The site on this PhnB-like domain-containing protein posed a mixed chemical problem: a binder had to cover a helix whose hydrophobic side chains lay among glutamates, while satisfying exposed backbone groups on the adjoining strand and loops. All structures and binding effects below were computed rather than measured, and may be mistaken.

Target: MKVRPYLTFNGQCQEAIDLYSNAFRTKASLIMRFSDLPENPKMVIPDSQKDWILQATIPFGDDYMRLSDCGGDHPLNEVPTERIAINVECSVEEVEYAFAVLSEEGEVGISLQETFFSPCHGVVFDKFGVMWNFVAQ

Starting nanobody, numbered sequentially like the target: EVQLVESGGGVVQPGGSLRLSCAASGSISSNNLVAWYRQAPGKQRELVALIGRYGSTDSADSVKGRFTISRVNAKDTVYLQMNSLRPEDTALYYCYMLRNGNSRGSKYWGQGTLVTVSS

Co-folded model of the target and the binder:
């Protein structure tokens, strides 16, 4: 059994892919858009959603996460939550780089600091309200 | 509270060099993360280089090997040495600081200094 993050957006998924590709210096793969689906007279894709992300994968070394836009007429509830954070374990340099990028339009929850369990720990909420917990090794 | 003031921008030919300075009106300690961002016309703001709390440095792939960040804490100043400048480096350059602390974090921006690389 494996458990991995899956992030969902209201048409901002490409912007999120760009942000996370920059923050983690990685490239998304397997990007599929709603316009890549075969045309179906019974399921017309609105023009505003044709470029939305049906699914994409962002690799993190041997790990990954997936992202999509919530298509159709069912917008996500975008109420922020602090119950879930994406936990990132990496080098001090990787933490500092990603934290700088994510904090630019985001909000710092815990400033980068040394703790008894990590040489560099911090918490940031990105511009989409996604909570990131960084723990350098 | 910290105010950041950038200087050293200007017009330079391709292949030229410039040195940007970011002076703080409050103390810059080694515990703070300091960075340079840039924003070209019509583009999103992007991280260029950073200097971490223990003096380690990093930079975006687009400027790696050409730009060097440093700081002098006694002067409360951070520098960006820009070498081998290219037209695509034309942007407004911002100083950015993340203050270390126990409270919800403080982030500070300078007003920006313009760098133009043209023949």
């Amino acid at each position: 059994m494996k458990v991995r993050p899956y992030l969902t957006f209201n048409g901002q998924c490409q912007e999120a892919i760009d942000l996370y590709s920059n923050a983690f210096r990685t490239k998304a793969s397997l990007i599929m858009r709603f316009s890549d689906l075969p045309e179906n007279p019974k399921m017309v894709i609105p023009d505003s959603q044709k470029d939305w992300i049906l699914q994409a994968t962002i690799p993190f070394g041997d790990d990954y996460m997936r992202l999509s836009d919530c298509g159709g007429d069912h917008p996500l509830n975008e109420v922020p939550t602090e119950r879930i954070a994406i936990n990132v374990e990496c080098s001090v340099e990787e933490v500092e780089y990603a934290f700088a990028v994510l904090s630019e339009e985001g909000e710092v929850g815990i400033s980068l600091q040394e703790t008894f369990f990590s040489p560099c720990h911090g918490v940031v909420f990105d511009k989409f309200g996604v909570m990131w917990n960084f723990v350098a090794q | 509270e910290v105010q950041l003031v950038e200087s050293g921008g200007g017009v330079v030919q391709p292949g030229g060099s410039l040195r940007l300075s970011c002076a703080a009106s409050g103390s810059i300690s080694s515990n703070n993360l300091v960075a340079w961002y840039r924003q070209a016309p019509g583009k999103q703001r992007e991280l260029v280089a950073l200097i971490g709390r223990y003096g380690s440095t990093d930079s975006a792939d687009s400027v790696k090997g050409r730009f060097t960040i440093s700081r002098v804490n006694a002067k409360d100043t951070v520098y960006l040495q820009m070498n081998s400048l290219r037209p695509e480096d034309t942007a407004l350059y911002y100083c950015y600081m993340l203050r270390n602390g126990n409270s919800r974090g403080s982030k500070y921006w300078g007003q920006g200094t313009l760098v133009t690389v043209s023949s």

## Variant 1: G52S+Y54W+S59A

In the binder's CDR2, Gly52 grazed target Glu96, Tyr54 grazed Glu114 and Pro119, and Ser59 lay near Arg25 and Tyr97. The variant ranked far below the starting design. It had no reliable binding pose; added bulk may have crowded the loop, but no edit was isolated.

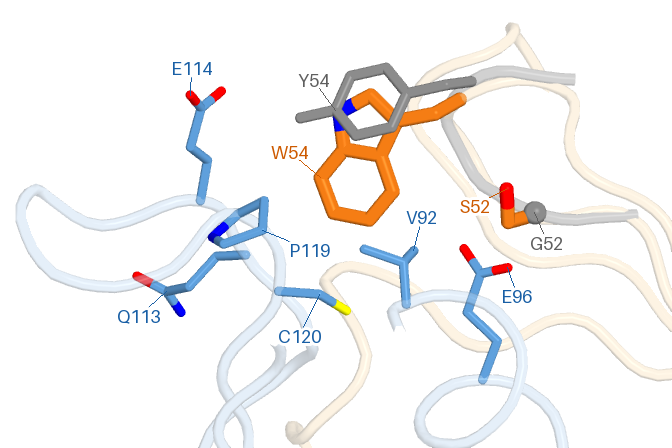
Y54W and G52S overlaid on the earlier pose near target Glu96, Glu114 and Pro119, with old side chains gray, new ones orange and target residues blue. The close-ups each come from a single predicted structure, whose polar contacts are dashed; the text counts only contacts that most of the models share.

## Variant 2: G101L

Gly101 in CDR3 hydrogen-bonded through its backbone to target Gln113. Leucine was predicted to weaken binding greatly. No convincing complex emerged, perhaps because the loop relied on glycine's backbone freedom.

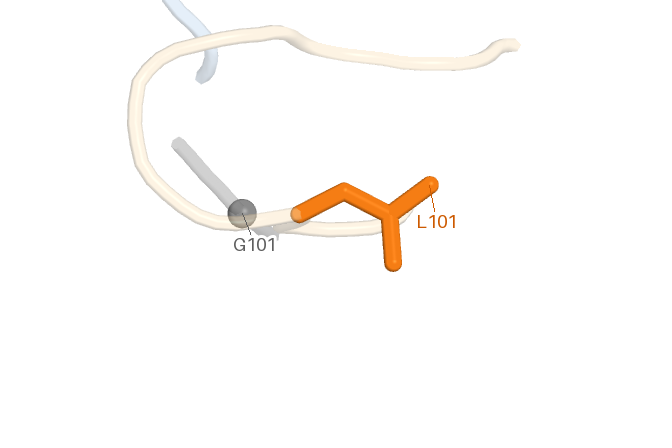
G101L, with no target residue close enough to draw.

## Variant 3: Y96L+L98Y

At the base of CDR3, Tyr96 hydrogen-bonded to target Ser103, and Leu98 rested against target Phe99. The modelled interface deteriorated sharply. The pose became uncertain, and either a lost hydrogen bond or crowding by the new ring could have been responsible.

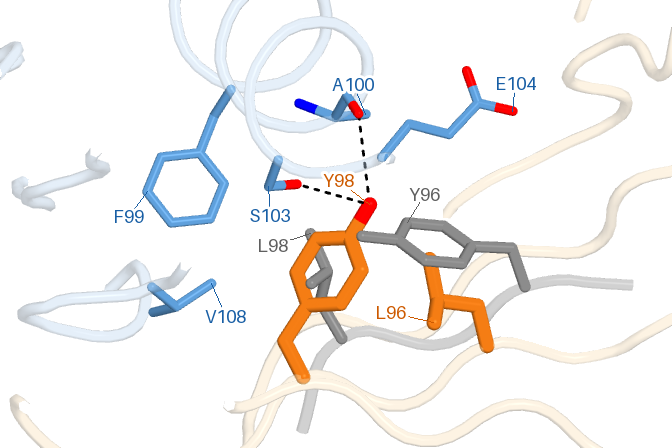
Y96L and L98Y beside target Phe99, Ala100 and Ser103.

## Variant 4: G52E+S56N+K107R

Binder Gly52 and Ser56 skimmed target Glu96, the serine also approaching Glu93, while CDR3 Lys107 hydrogen-bonded to the target backbone at Ser103, Glu104 and Gly106. The combination was predicted to be strongly deleterious, leaving no dependable pose. The new glutamate may have been repelled by the acidic helix, or arginine may have fitted the backbone carbonyls less well than lysine's compact ammonium group.

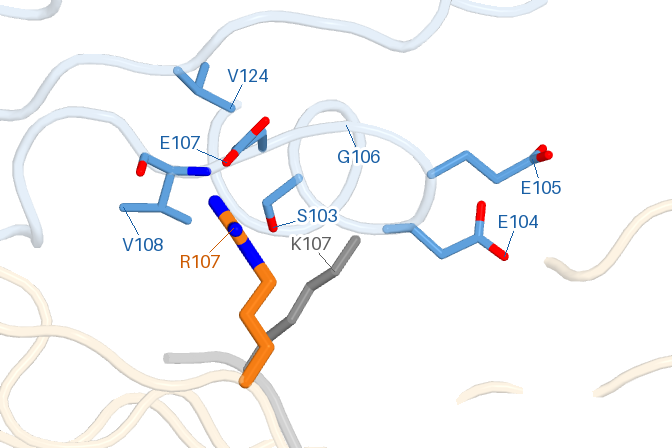
K107R overlaid on the earlier pose near target Ser103, Glu104 and Gly106.

## Variant 5: G105M

Gly105 in CDR3 formed a main-chain hydrogen bond with the backbone of target Val108. Methionine ranked far lower. The binder could not be placed with confidence, possibly because a long side chain hindered the close approach of the two backbones.

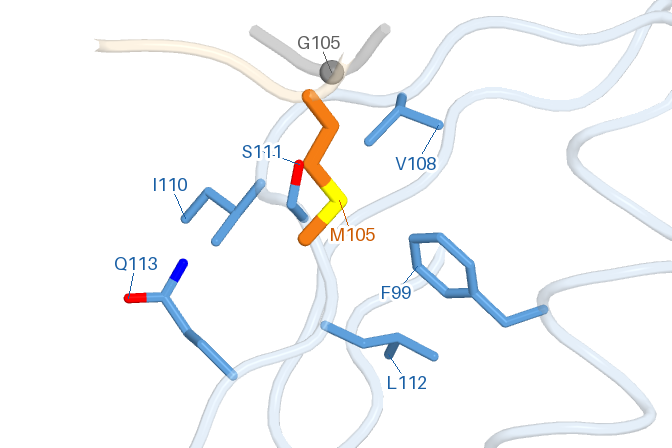
G105M overlaid on the earlier pose near target Phe99, Val108 and Ile110.

## Variant 6: L33I+Y96F

Leu33 in CDR1 leaned on target Glu96, and binder Tyr96 bonded to target Ser103. The pair was computed to be highly unfavorable. No clear pose remained to show whether altered branching or the missing hydroxyl mattered more.

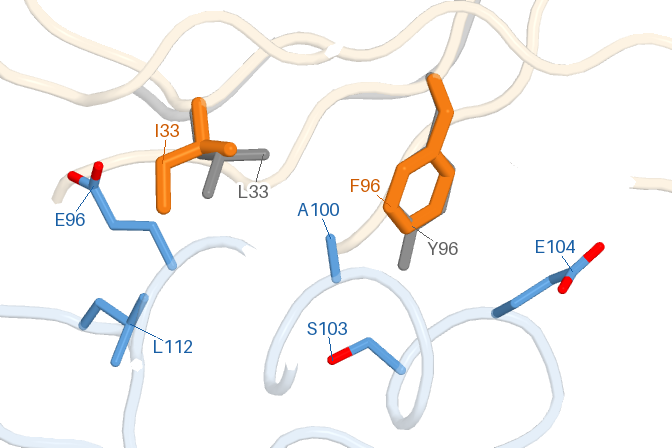
L33I and Y96F near target Glu96, Ala100 and Ser103.

## Variant 7: Y96F

This edit removed only the hydroxyl linking binder Tyr96 to target Ser103. It ranked far lower, again without a trustworthy pose. The hydrogen bond therefore appeared important, and its loss could also have accounted for variants 3 and 6.

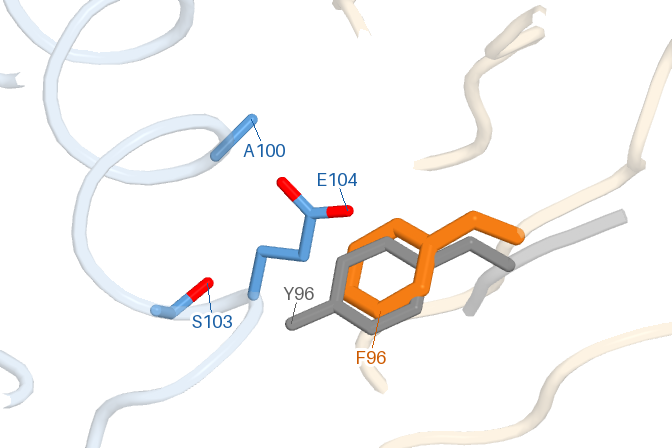
Y96F beside target Ala100, Ser103 and Glu104.

## Variant 8: R104L

Arg104 in CDR3 made a salt bridge with target Glu82. Leucine was predicted to weaken binding, though less severely than the preceding edits. The pose was unresolved, plausibly because a hydrocarbon side chain could not replace that charge pairing.

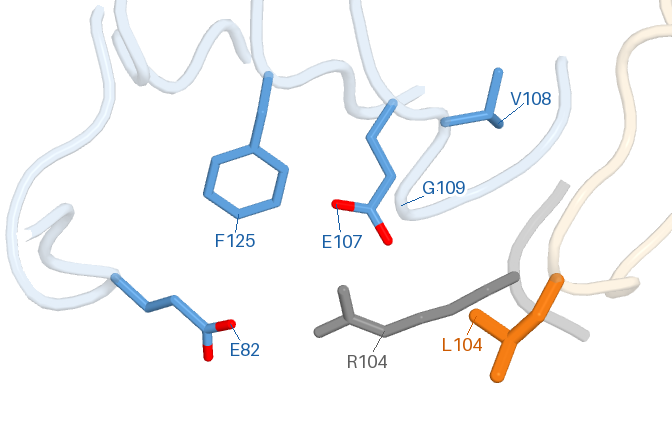
R104L near target Glu82, Gly109 and Phe125.

## Variant 9: L50N

Leu50 in CDR2 sat against target Glu96 and Tyr97. With asparagine, the modelled interface deteriorated badly and no firm pose emerged. A polar amide probably made a poor cover for the aromatic ring and the glutamate's aliphatic stem.

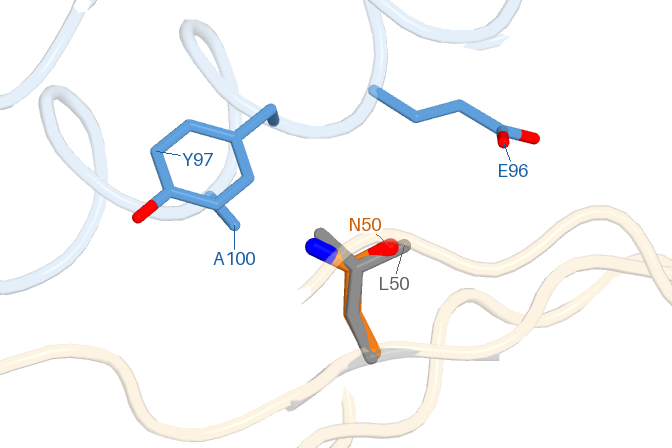
L50N overlaid on the earlier pose near target Glu96, Tyr97 and Ala100.

## Variant 10: G52R+R53F+S103V

Binder Arg53 hydrogen-bonded through its backbone to target Glu96, contacted Gln113 and bonded to the Pro119 backbone. Binder Gly52 and Ser103 only brushed target Glu96 and Ser111, respectively. The variant ranked far lower and lacked a credible pose. Losing Arg53's polar side chain or crowding position 52 could have contributed.

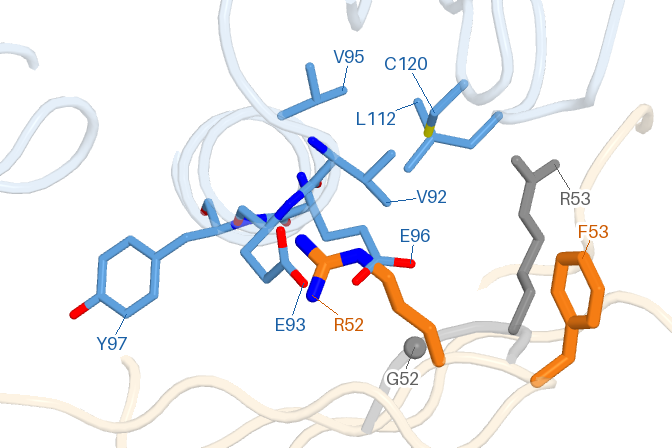
R53F and G52R overlaid on the earlier pose near target Val92, Glu96 and Leu112.

## Variant 11: N102K

Asn102 in CDR3 made marginal contact with target Gln113. Lysine was predicted to be beneficial, and this variant replaced the starting design as the incumbent. Lys102 found no persistent partner, and binder Arg53 lost its bond to target Pro119, so the contacts did not explain the gain. General attraction to the acidic surface was one possibility.

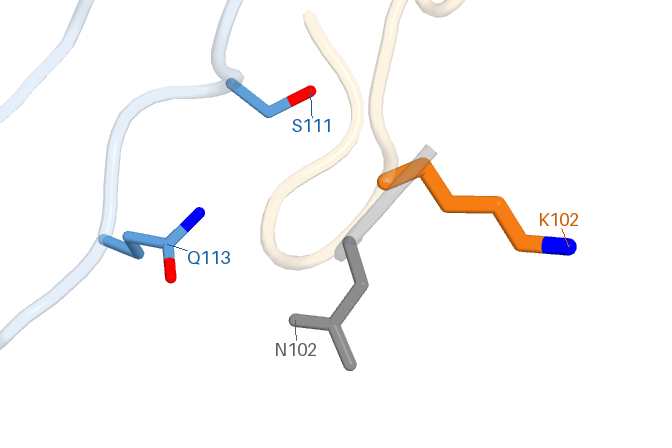
N102K near target Ser111 and Gln113.

## Variant 12: S56R

Ser56 in CDR2 scarcely reached target Glu93 and Glu96. Arginine was predicted to be neutral and was not kept. It packed against Glu93 and formed a salt bridge with it, but the cost of desolvating and ordering a flexible side chain may have cancelled the benefit.

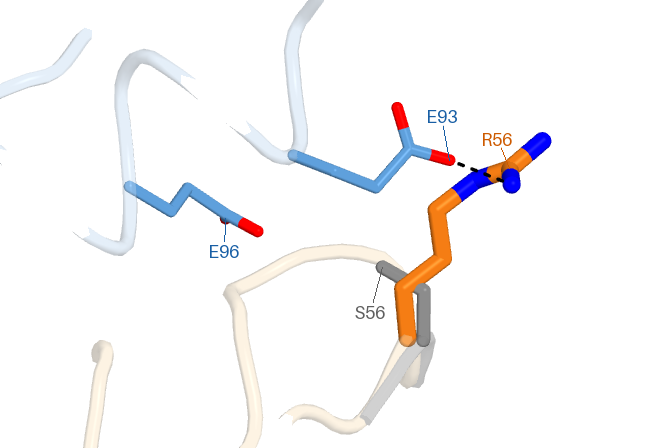
S56R beside target Glu93 and Glu96.

## Variant 13: D58W+S59D

Asp58 in CDR2 formed a salt bridge with target Arg25 and lay against Tyr97; binder Ser59 grazed both. The variant ranked about level with the incumbent, which stayed. Trp58 retained only the Tyr97 contact, and Asp59 had no stable partner. Binder Arg53 gained packing against target Leu112, while Leu47 and Leu50 lost theirs against target Val101 and Tyr97. The salt bridge thus seemed dispensable.

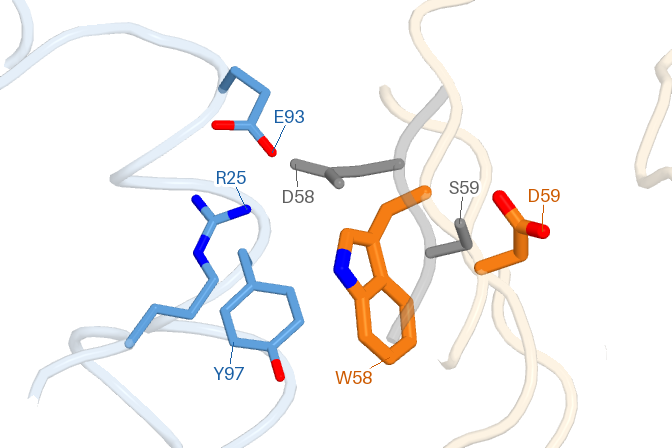
D58W and S59D near target Arg25, Glu93 and Tyr97.

## Variant 14: Y54H+D58N

In the incumbent, Tyr54 hydrogen-bonded to target Glu114, and Asp58 still engaged target Arg25 and Tyr97. The pair ranked higher, and both edits were carried forward. His54 made no lasting contact, whereas Asn58 hydrogen-bonded to target Arg25 and Glu93 and packed against Glu93 and Tyr97. Arg25 also gained a bond to the binder's Ser59 backbone and a salt bridge with framework Asp61. An amide, being both donor and acceptor, probably suited this spot between opposite charges, although neither edit was tested alone.

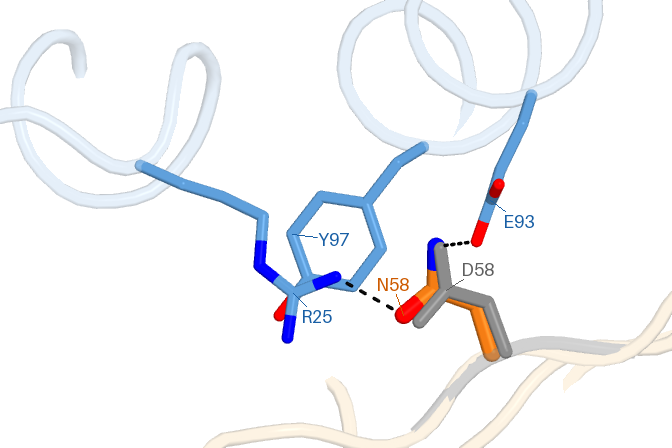
D58N among target Arg25, Glu93 and Tyr97.

## Variant 15: H54Y+S56R+S103G

Binder His54 had no regular partner, Ser56 skimmed target Glu96, and CDR3 Ser103 skimmed target Gly109 through Ser111. The set was computed to be unfavorable. Gly103 gained backbone bonds to target Ser111 and binder Arg104 met Gly109, but Tyr54 and Arg56 made only glancing contacts. Target Arg25 lost its links to binder Ser59 and Asp61, and Ser111 lost a bond it had by then made with the Lys102 backbone. These losses may have outweighed the gains.

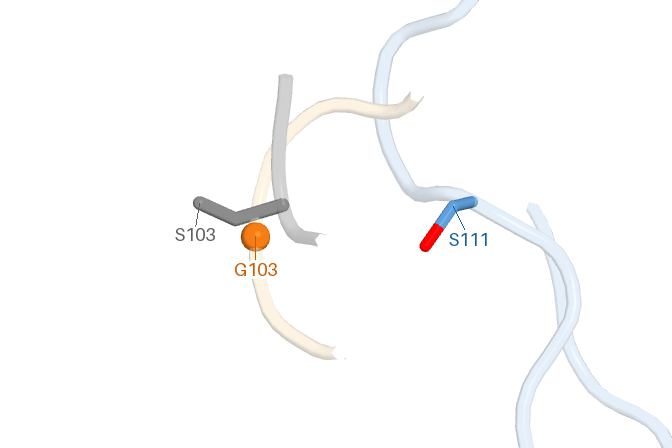
S103G beside target Ser111.

## Variant 16: S56Y+N58E+G101L

Binder Asn58 engaged target Arg25, Glu93 and Tyr97, while Ser56 lay near target Glu96 and Gly101 now only brushed target Ser111 through Gln113. The edits were predicted to weaken binding severely, and no reliable pose remained. G101L had been damaging alone, and Glu58 may have added repulsion from target Glu93.

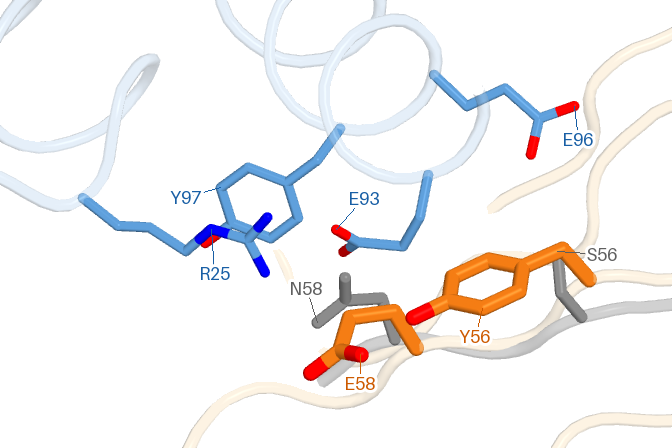
N58E and S56Y near target Arg25, Glu93, Glu96 and Tyr97.

## Variant 17: L98I+G101I

In CDR3, Leu98 contacted target Phe99, and Gly101 lay lightly along target Ser111 through Gln113. The variant ranked lower. Ile98 kept Phe99 and added target Val108, while Ile101 held no steady contact. Binder Arg53 also reached target Glu114, and Tyr96 bonded to the target's Ser103 backbone. These gains did not explain the decline, which may again have reflected the loss of glycine.

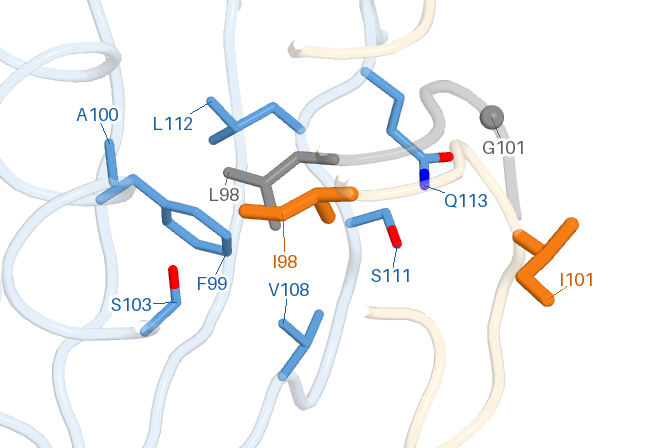
L98I and G101I near target Phe99, Val108 and Gln113.

## Variant 18: G52A+G55D+S56R

In CDR2, Gly52 and Ser56 grazed target Glu96, and Gly55 had no consistent partner. The edits were predicted to strengthen binding, and all three were kept. Ala52 packed against Glu96, Arg56 formed a salt bridge with it and lay on target Val92, and Asp55 remained unengaged. Binder Arg53 exchanged its backbone bond to Glu96 for a salt bridge with target Glu114, while Tyr96 and Leu98 added contacts with target Ser103. Since S56R alone had been neutral earlier, neighboring edits may have positioned the arginine better.

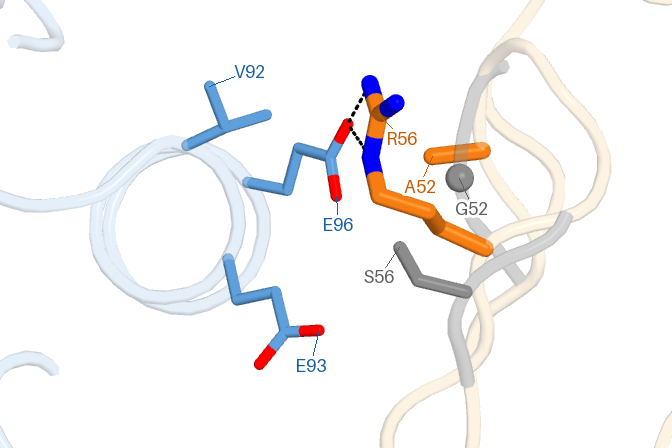
S56R and G52A beside target Val92, Glu93 and Glu96.

## What the predictions favored

Variant 18 was the best overall, carrying G52A+Y54H+G55D+S56R+D58N+N102K. It ranked far above the start, with a confidently predicted interface.

Final sequence: EVQLVESGGGVVQPGGSLRLSCAASGSISSNNLVAWYRQAPGKQRELVALIARHDRTNSADSVKGRFTISRVNAKDTVYLQMNSLRPEDTALYYCYMLRNGKSRGSKYWGQGTLVTVSS

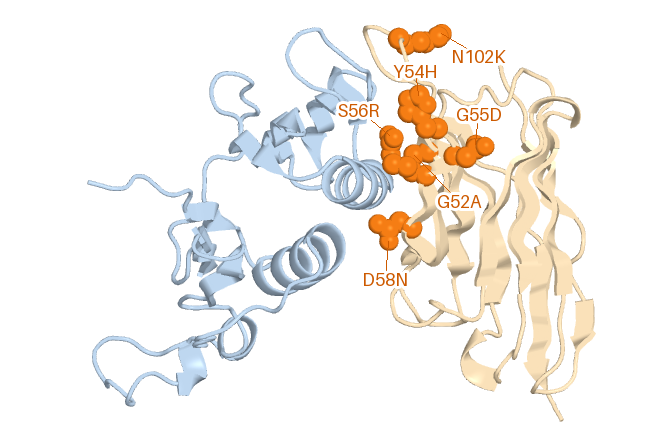
The whole final complex, with the target pale blue, the binder pale orange and side chains that differ from the start as orange spheres.

Over the target helix, the predictions favored hydrophobic Leu50 against Glu96 and Tyr97, and the Tyr96 hydroxyl facing target Ser103. Binder Leu33, Leu47 and Leu98 supplied further packing, Tyr37, Arg45 and Trp109 surrounded target Glu104, and Lys107 bonded to the target backbone, although none of these was edited alone. In CDR3, glycine was preferred at 101 and 105, and arginine at 104 for target Glu82.

The gains came with lysine at binder position 102 and, within combined edits, a neutral amide at 58, a small alanine at 52 and arginine at 56 facing the acidic helix. The changes to avoid, by these predictions, were bulky replacements for the CDR3 glycines, a polar amide at 50, and removal of the Tyr96 hydroxyl or the Arg104 charge.